# Antibody Fv mutations against a Wolinella BFD-like domain

A phenylalanine on one of the target's helices marked this binding site, lying beside a short loop and across from a patch of arginine and lysine side chains. The target was the BFD-like [2Fe-2S]-binding domain-containing protein of Wolinella succinogenes, and the binder was an antibody Fv.

Target sequence: MFDPHHRVLDRIVCECGGKTTREAIVIFQNTSLPFRKAKKLVTGCDRVCCRKALEKLFDMSFYGEFDLDEIERLLG

Starting Fv: VH: EVKLVESGGGLVQPGGSLSLSCAASGFTFSNSFMTWVRQPPGKALEWLALIGNKNLGETTEYSASVKGRFTISRDNSQSILYLQMNALRAEDSATYYCTRDGKTAQYIKYWGQGTTLTVSS VL: DIQMTQSPASLSVSVGETVTITCRATKNIILELAWYQQKQGRSPQLLVYAADRLADGVPSRFSGSGSGTQFSLRINSLQSEDFGNYYCQHADDYPFTFGGGTKLEIK

All structures and effects described here came from computational prediction, not from measurement. Numbering runs sequentially along each chain. Binder residues are labelled heavy-chain or light-chain, and each variant was built on the current lead, initially the starting Fv.

## Light-chain Asp92Ile

Light-chain Asp92, in CDR-L3, lay against target Arg36 and formed a salt bridge with it. Introduced into this binder, Asp92Ile was a major setback for predicted binding. The complex could no longer be modelled reliably, probably because isoleucine offered no charge to pair with the arginine.

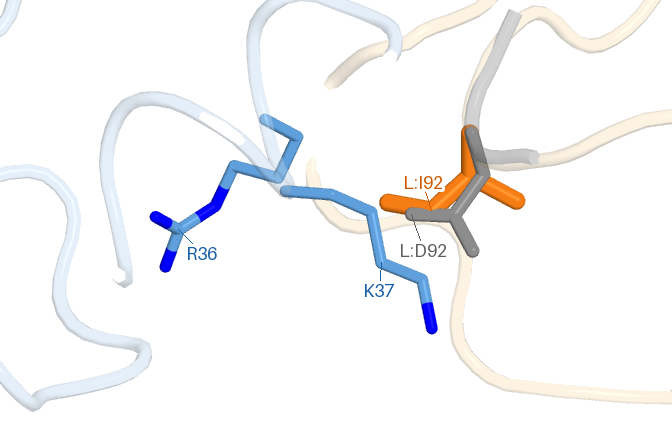
Light-chain Asp92Ile near target Arg36 and Lys37, with the old side chain gray, the new one orange and target residues blue. Throughout, dashed lines are the polar contacts of just the one model drawn; the discussion ignores those that don't recur across predictions.

## Heavy-chain Lys103Asn / light-chain Asp92Ile

Heavy-chain Lys103, in CDR-H3, only grazed target Asp59 and Tyr63, while light-chain Asp92 paired with target Arg36. Together, the mutations greatly weakened predicted binding, and the Fv's placement was uncertain. Asp92Ile had done as much alone, so little could be learned about the asparagine.

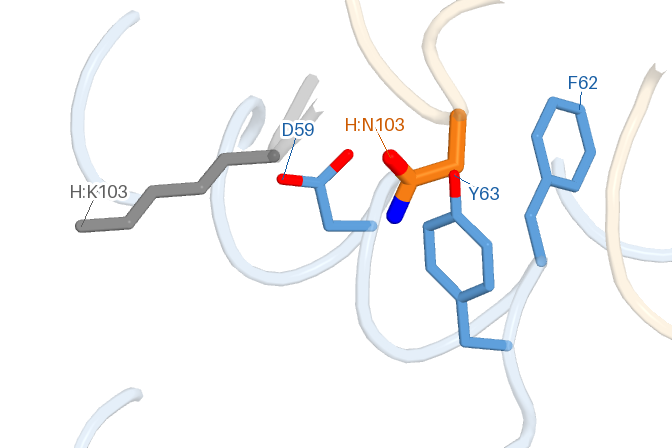
Heavy-chain Lys103Asn, laid onto the earlier design's pose, near target Asp59, Phe62 and Tyr63.

## Light-chain Ile30Glu

Light-chain Ile30, in CDR-L1, rested on target Arg36 and Asp46. Modelled engagement of the target by the Ile30Glu variant persisted about unchanged, and the mutation was not kept. The glutamate formed salt bridges with target Arg36 and Lys39 but left Asp46, while heavy-chain Arg100 reached target Tyr63. The cost of drawing a charge out of water may have cancelled these gains.

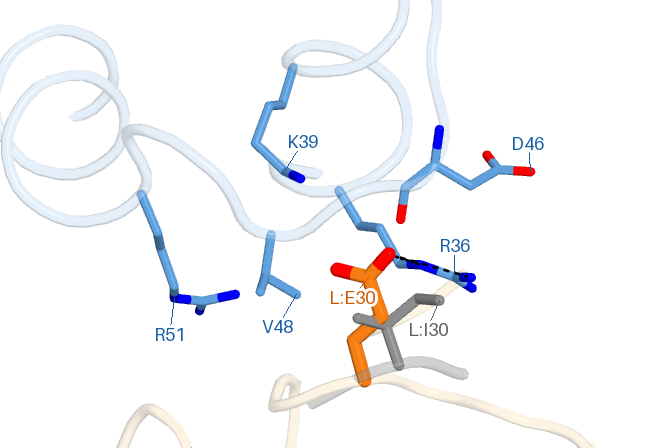
Light-chain Ile30Glu with target Arg36, Lys39 and Asp46.

## Heavy-chain Asn53Val/Lys103Arg

Heavy-chain Asn53, in CDR-H2, scarcely reached target Phe62, and heavy-chain Lys103 skimmed target Asp59 and Tyr63. Against the current lead, Asn53Val/Lys103Arg was predicted to make a better binder, and both mutations were carried forward.

The valine packed against target Phe62. The arginine hydrogen-bonded to the backbone of target Thr31 and Leu33 and lay against Ser32, Phe58 and Phe62. Its flat guanidinium group could plausibly serve loop carbonyls and aromatic rings at once, although this variant could not apportion the gain between the mutations.

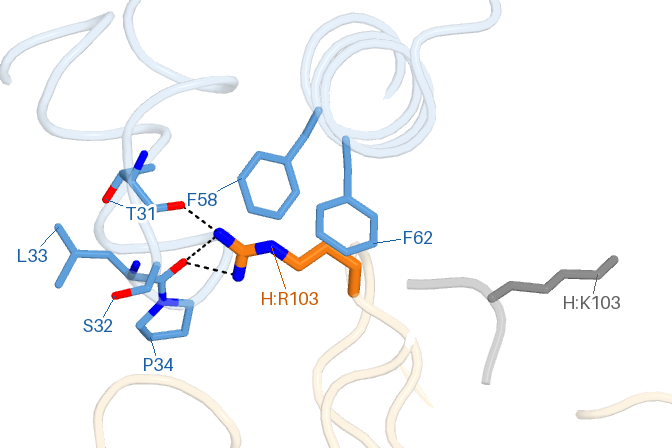
Heavy-chain Lys103Arg, with the old binder laid onto the new pose, among target Thr31, Ser32, Leu33, Phe58 and Phe62.

## Heavy-chain Phe33Ile / light-chain Asp92Met

Heavy-chain Phe33, in CDR-H1, packed against target Ser32 and Phe62, and light-chain Asp92 now bridged target Arg36 and Lys37. Predicted affinity for this variant fell sharply, and no dependable binding mode emerged. The result fitted a need for the light-chain acid, but losing the heavy-chain ring may also have contributed.

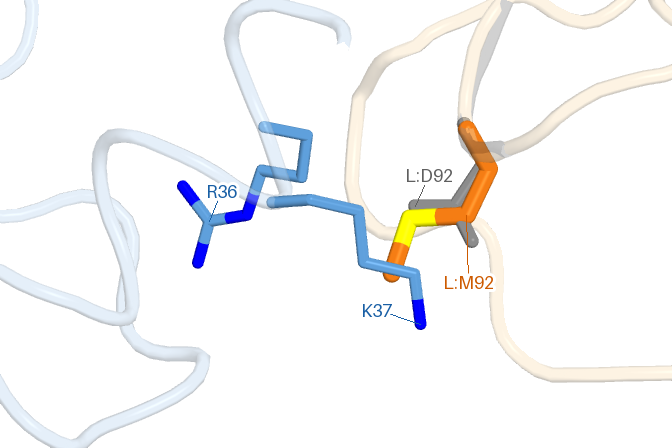
Light-chain Asp92Met beside target Arg36 and Lys37.

## Light-chain Glu32Trp

Light-chain Glu32, in CDR-L1, touched target Arg36 and formed a salt bridge with Arg51. In this binder, Glu32Trp was a setback for predicted binding. The indole lay against target Phe35, Arg36 and Arg51, and light-chain Asp92 gained packing with Arg36. The extra surface apparently did not repay the loss of a negative charge between these arginines.

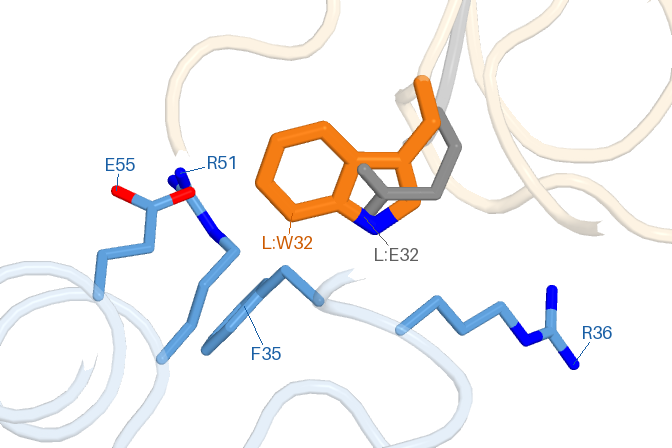
Light-chain Glu32Trp with target Phe35, Arg36, Arg51 and Glu55.

## Heavy-chain Arg103Tyr

Heavy-chain Arg103 held the backbone of target Thr31 and Leu33 and contacted Ser32, Phe58 and Phe62. Arg103Tyr severely weakened computed binding to the target. The tyrosine merely brushed target Asp59 and Tyr63, as the original lysine had. This suggested that the site depended on arginine's particular reach and hydrogen-bond donors, which a large aromatic could not replace.

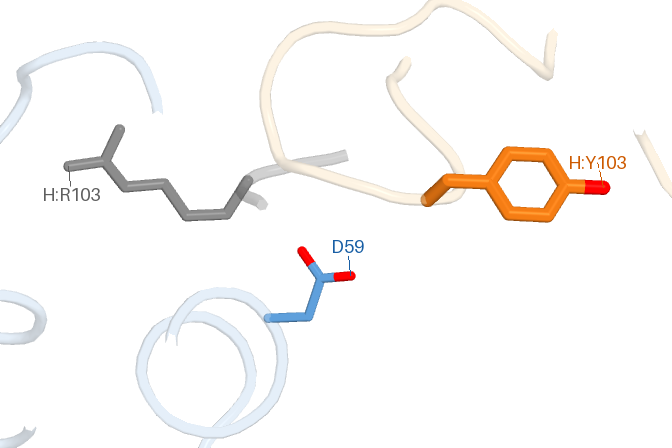
Heavy-chain Arg103Tyr, with the old binder laid onto the new pose, near target Asp59.

## Heavy-chain Val53Ile

Heavy-chain Val53 sat against target Phe62. Predicted engagement by the Val53Ile variant remained much the same, and valine stayed. Isoleucine met the same ring, so its extra carbon seemed to find nothing further to grip.

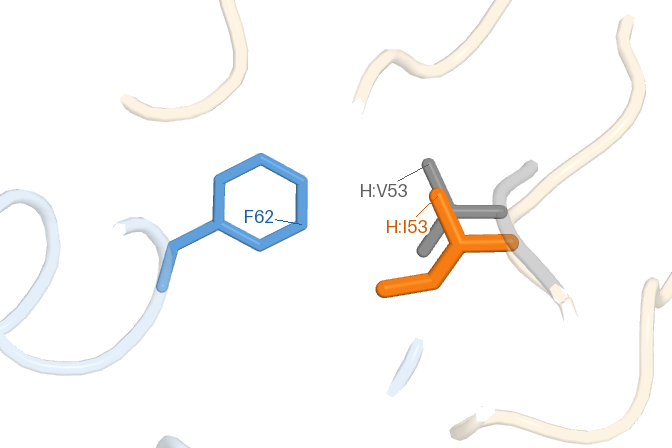
Heavy-chain Val53Ile against target Phe62.

## Heavy-chain Phe33Trp / light-chain Leu31Asn

Heavy-chain Phe33 contacted target Ser32 and Phe62, while light-chain Leu31, in CDR-L1, covered target Val48 and Arg51. Against the current lead, this pair was predicted to leave a far poorer binder. The model gave no trustworthy arrangement of the complex. Crowding by the tryptophan, loss of the leucine's hydrophobic contact, or both could have been responsible.

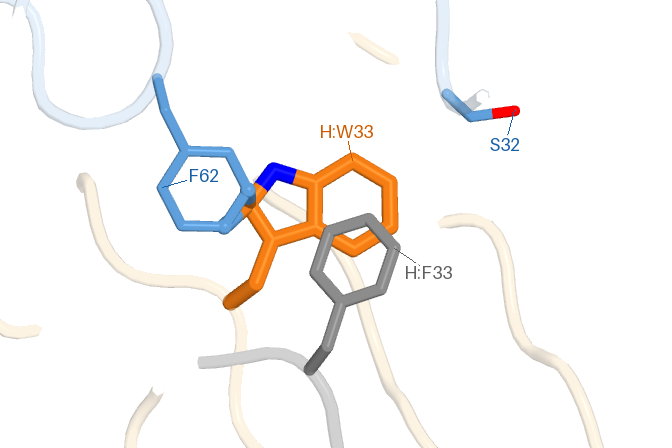
Heavy-chain Phe33Trp near target Ser32 and Phe62.

## Light-chain Leu31Lys/Asp93Phe

Light-chain Leu31 packed against target Val48 and Arg51, and light-chain Asp93, in CDR-L3, lay along target Lys37. Predicted affinity for the Leu31Lys/Asp93Phe variant went down. The lysine hardly met Val48 or Arg51, whereas the phenylalanine contacted target Pro34 and Lys37, and light-chain Asp92 gained packing with target Arg36. Both mutations made the light chain more positive opposite a basic surface, a plausible cost that could not be assigned to either alone.

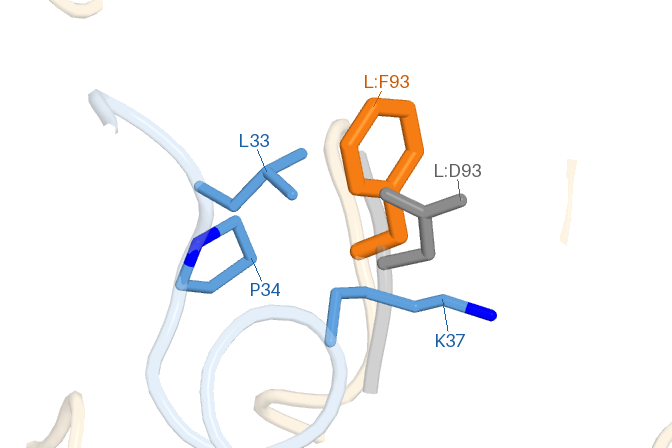
Light-chain Asp93Phe with target Leu33, Pro34 and Lys37.

## Heavy-chain Phe33Lys

The ring of heavy-chain Phe33 rested on target Ser32 and Phe62. Introduced alone, Phe33Lys set predicted binding back. The lysine still touched Phe62 and hydrogen-bonded to the Ser32 backbone. The backbones of heavy-chain Gly102 and Thr104 gained hydrogen bonds to target Tyr63 and Asp59, respectively, and light-chain Asp92 packed against target Arg36.

However, heavy-chain Arg103 lost its hold on target Thr31, Ser32 and Leu33. A second positive side chain at this loop may have displaced the more useful one.

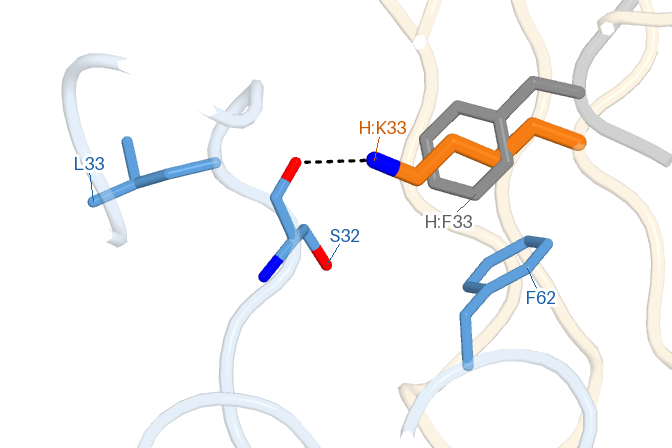
Heavy-chain Phe33Lys with target Ser32, Leu33 and Phe62.

## Heavy-chain Ala105Leu

Heavy-chain Ala105, in CDR-H3, made no consistent contact with the target. Ala105Leu strengthened predicted binding and joined the current lead. The leucine reached target Phe35, probably burying aromatic surface that alanine had been too short to cover.

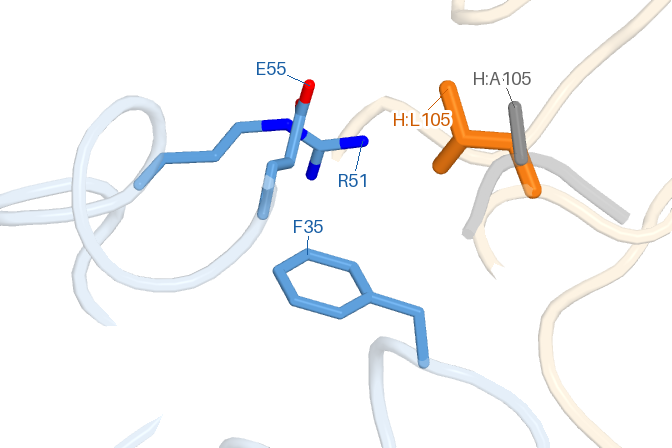
Heavy-chain Ala105Leu with target Phe35, Arg51 and Glu55.

## Heavy-chain Asp101Ile

Heavy-chain Asp101, also in CDR-H3, had no lasting partner on the target. Computed engagement by the Asp101Ile variant intensified, and the mutation was retained. The isoleucine made no persistent target contact either, so the contacts did not explain the gain. An effect on the loop's shape or charge was possible.

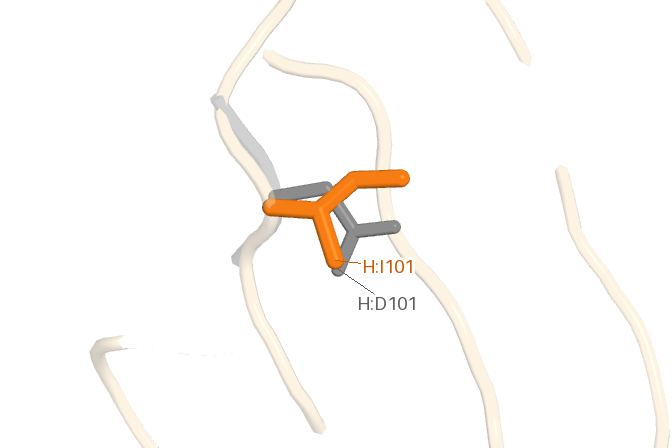
Heavy-chain Asp101Ile, with no target residue close enough to be drawn.

## Heavy-chain Ile108Met

Heavy-chain Ile108, late in CDR-H3, had no regular contact with the target. Against the current lead, Ile108Met was predicted to leave the binder essentially unchanged, and it was not adopted. The methionine also stayed clear of the target. Heavy-chain Gln106 gained a hydrogen bond to the backbone of target Phe35 while heavy-chain Thr104 left target Phe58, shifts that may have offset each other.

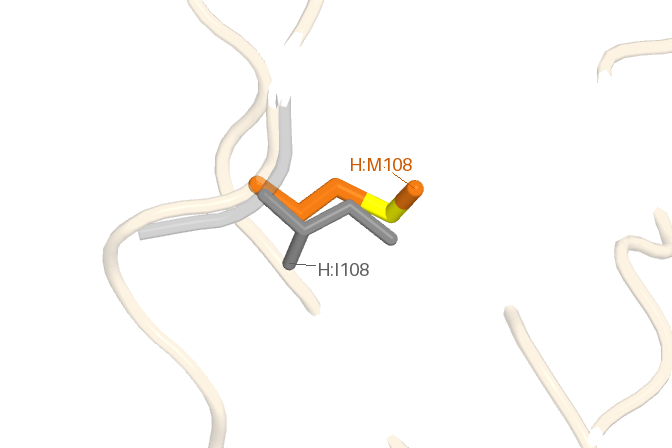
Heavy-chain Ile108Met, with no target residue near enough to be shown.

## Heavy-chain Leu56Asn

Heavy-chain Leu56, in CDR-H2, spanned target Asn30, Thr31, Ser32 and Phe62. Predicted affinity for the Leu56Asn variant dropped. The asparagine hydrogen-bonded to the Thr31 backbone and still touched Ser32, but gave up Asn30 and Phe62. Heavy-chain Thr104 and Leu105 also lost their packing against target Asp59 and Phe35, respectively. The leucine's broad nonpolar cover seemed worth more than the new polar bond.

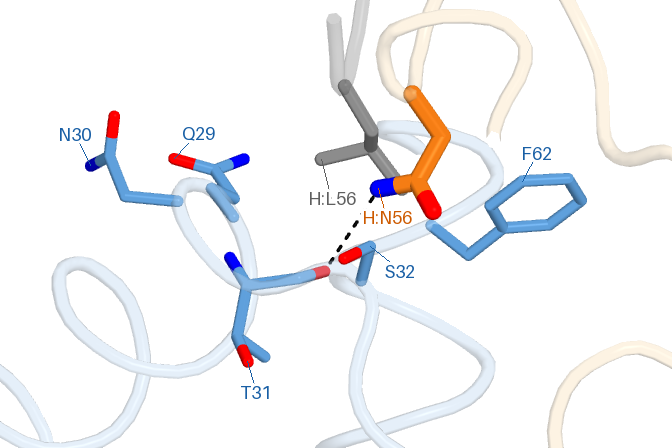
Heavy-chain Leu56Asn with target Asn30, Thr31, Ser32 and Phe62.

## Heavy-chain Thr104Ile

Heavy-chain Thr104, in CDR-H3, lay against target Glu55, Phe58 and Asp59 and hydrogen-bonded to Asp59. In this binder, Thr104Ile was a setback for modelled binding. Isoleucine kept the packing but not the hydrogen bond, which probably left the target's carboxylate partly covered and without its partner.

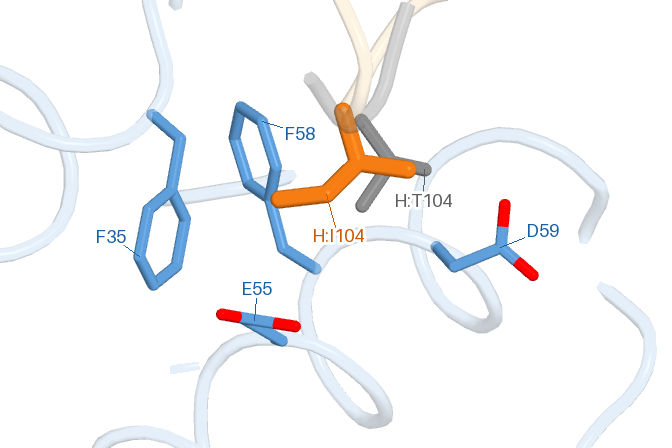
Heavy-chain Thr104Ile with target Glu55, Phe58 and Asp59.

## Heavy-chain Asn53Val/Asp101Ile/Lys103Arg/Ala105Leu

The best design combined these heavy-chain mutations with the original light chain. It was predicted to bind far better than the starting Fv, and its interface was modelled with confidence.

Final Fv: VH: EVKLVESGGGLVQPGGSLSLSCAASGFTFSNSFMTWVRQPPGKALEWLALIGVKNLGETTEYSASVKGRFTISRDNSQSILYLQMNALRAEDSATYYCTRIGRTLQYIKYWGQGTTLTVSS VL: DIQMTQSPASLSVSVGETVTITCRATKNIILELAWYQQKQGRSPQLLVYAADRLADGVPSRFSGSGSGTQFSLRINSLQSEDFGNYYCQHADDYPFTFGGGTKLEIK

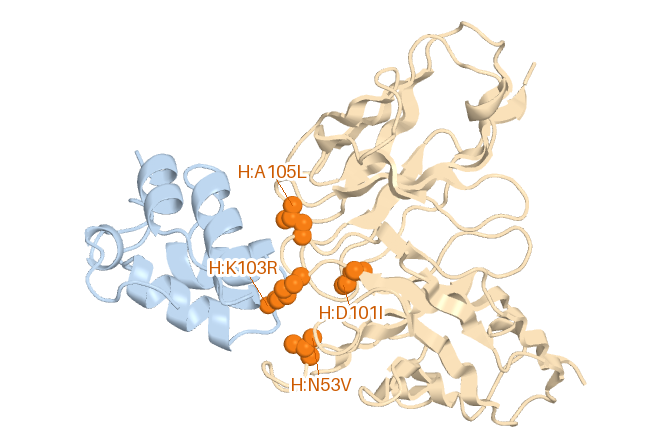
The final complex, with the target pale blue, the binder pale orange and side chains that differ from the start as orange spheres.

## What the target wanted from a binder

Around target Phe62 and the neighbouring loop, the predictions favored heavy-chain Arg103 bonded to the backbone of target Thr31 and Leu33. They also favored nonpolar heavy-chain company for the ring: Phe33, Leu56, and valine or isoleucine at position 53. Nearby, they preferred the hydroxyl of heavy-chain Thr104 for target Asp59 and the reach of heavy-chain Leu105 for target Phe35. Heavy-chain Ile101 helped for reasons that remained unclear.

At the basic patch of target Arg36, Lys37 and Arg51, the predictions favored acids at light-chain positions 92 and 32, although another at position 30 added no clear benefit. Light-chain Leu31 appeared worth keeping, but was only ever changed alongside other residues.

The predictions disfavored replacing those acids or heavy-chain Thr104 with hydrophobic residues, dislodging heavy-chain Arg103, and trading the nonpolar cover of target Phe62 for polar side chains, even when new contacts formed.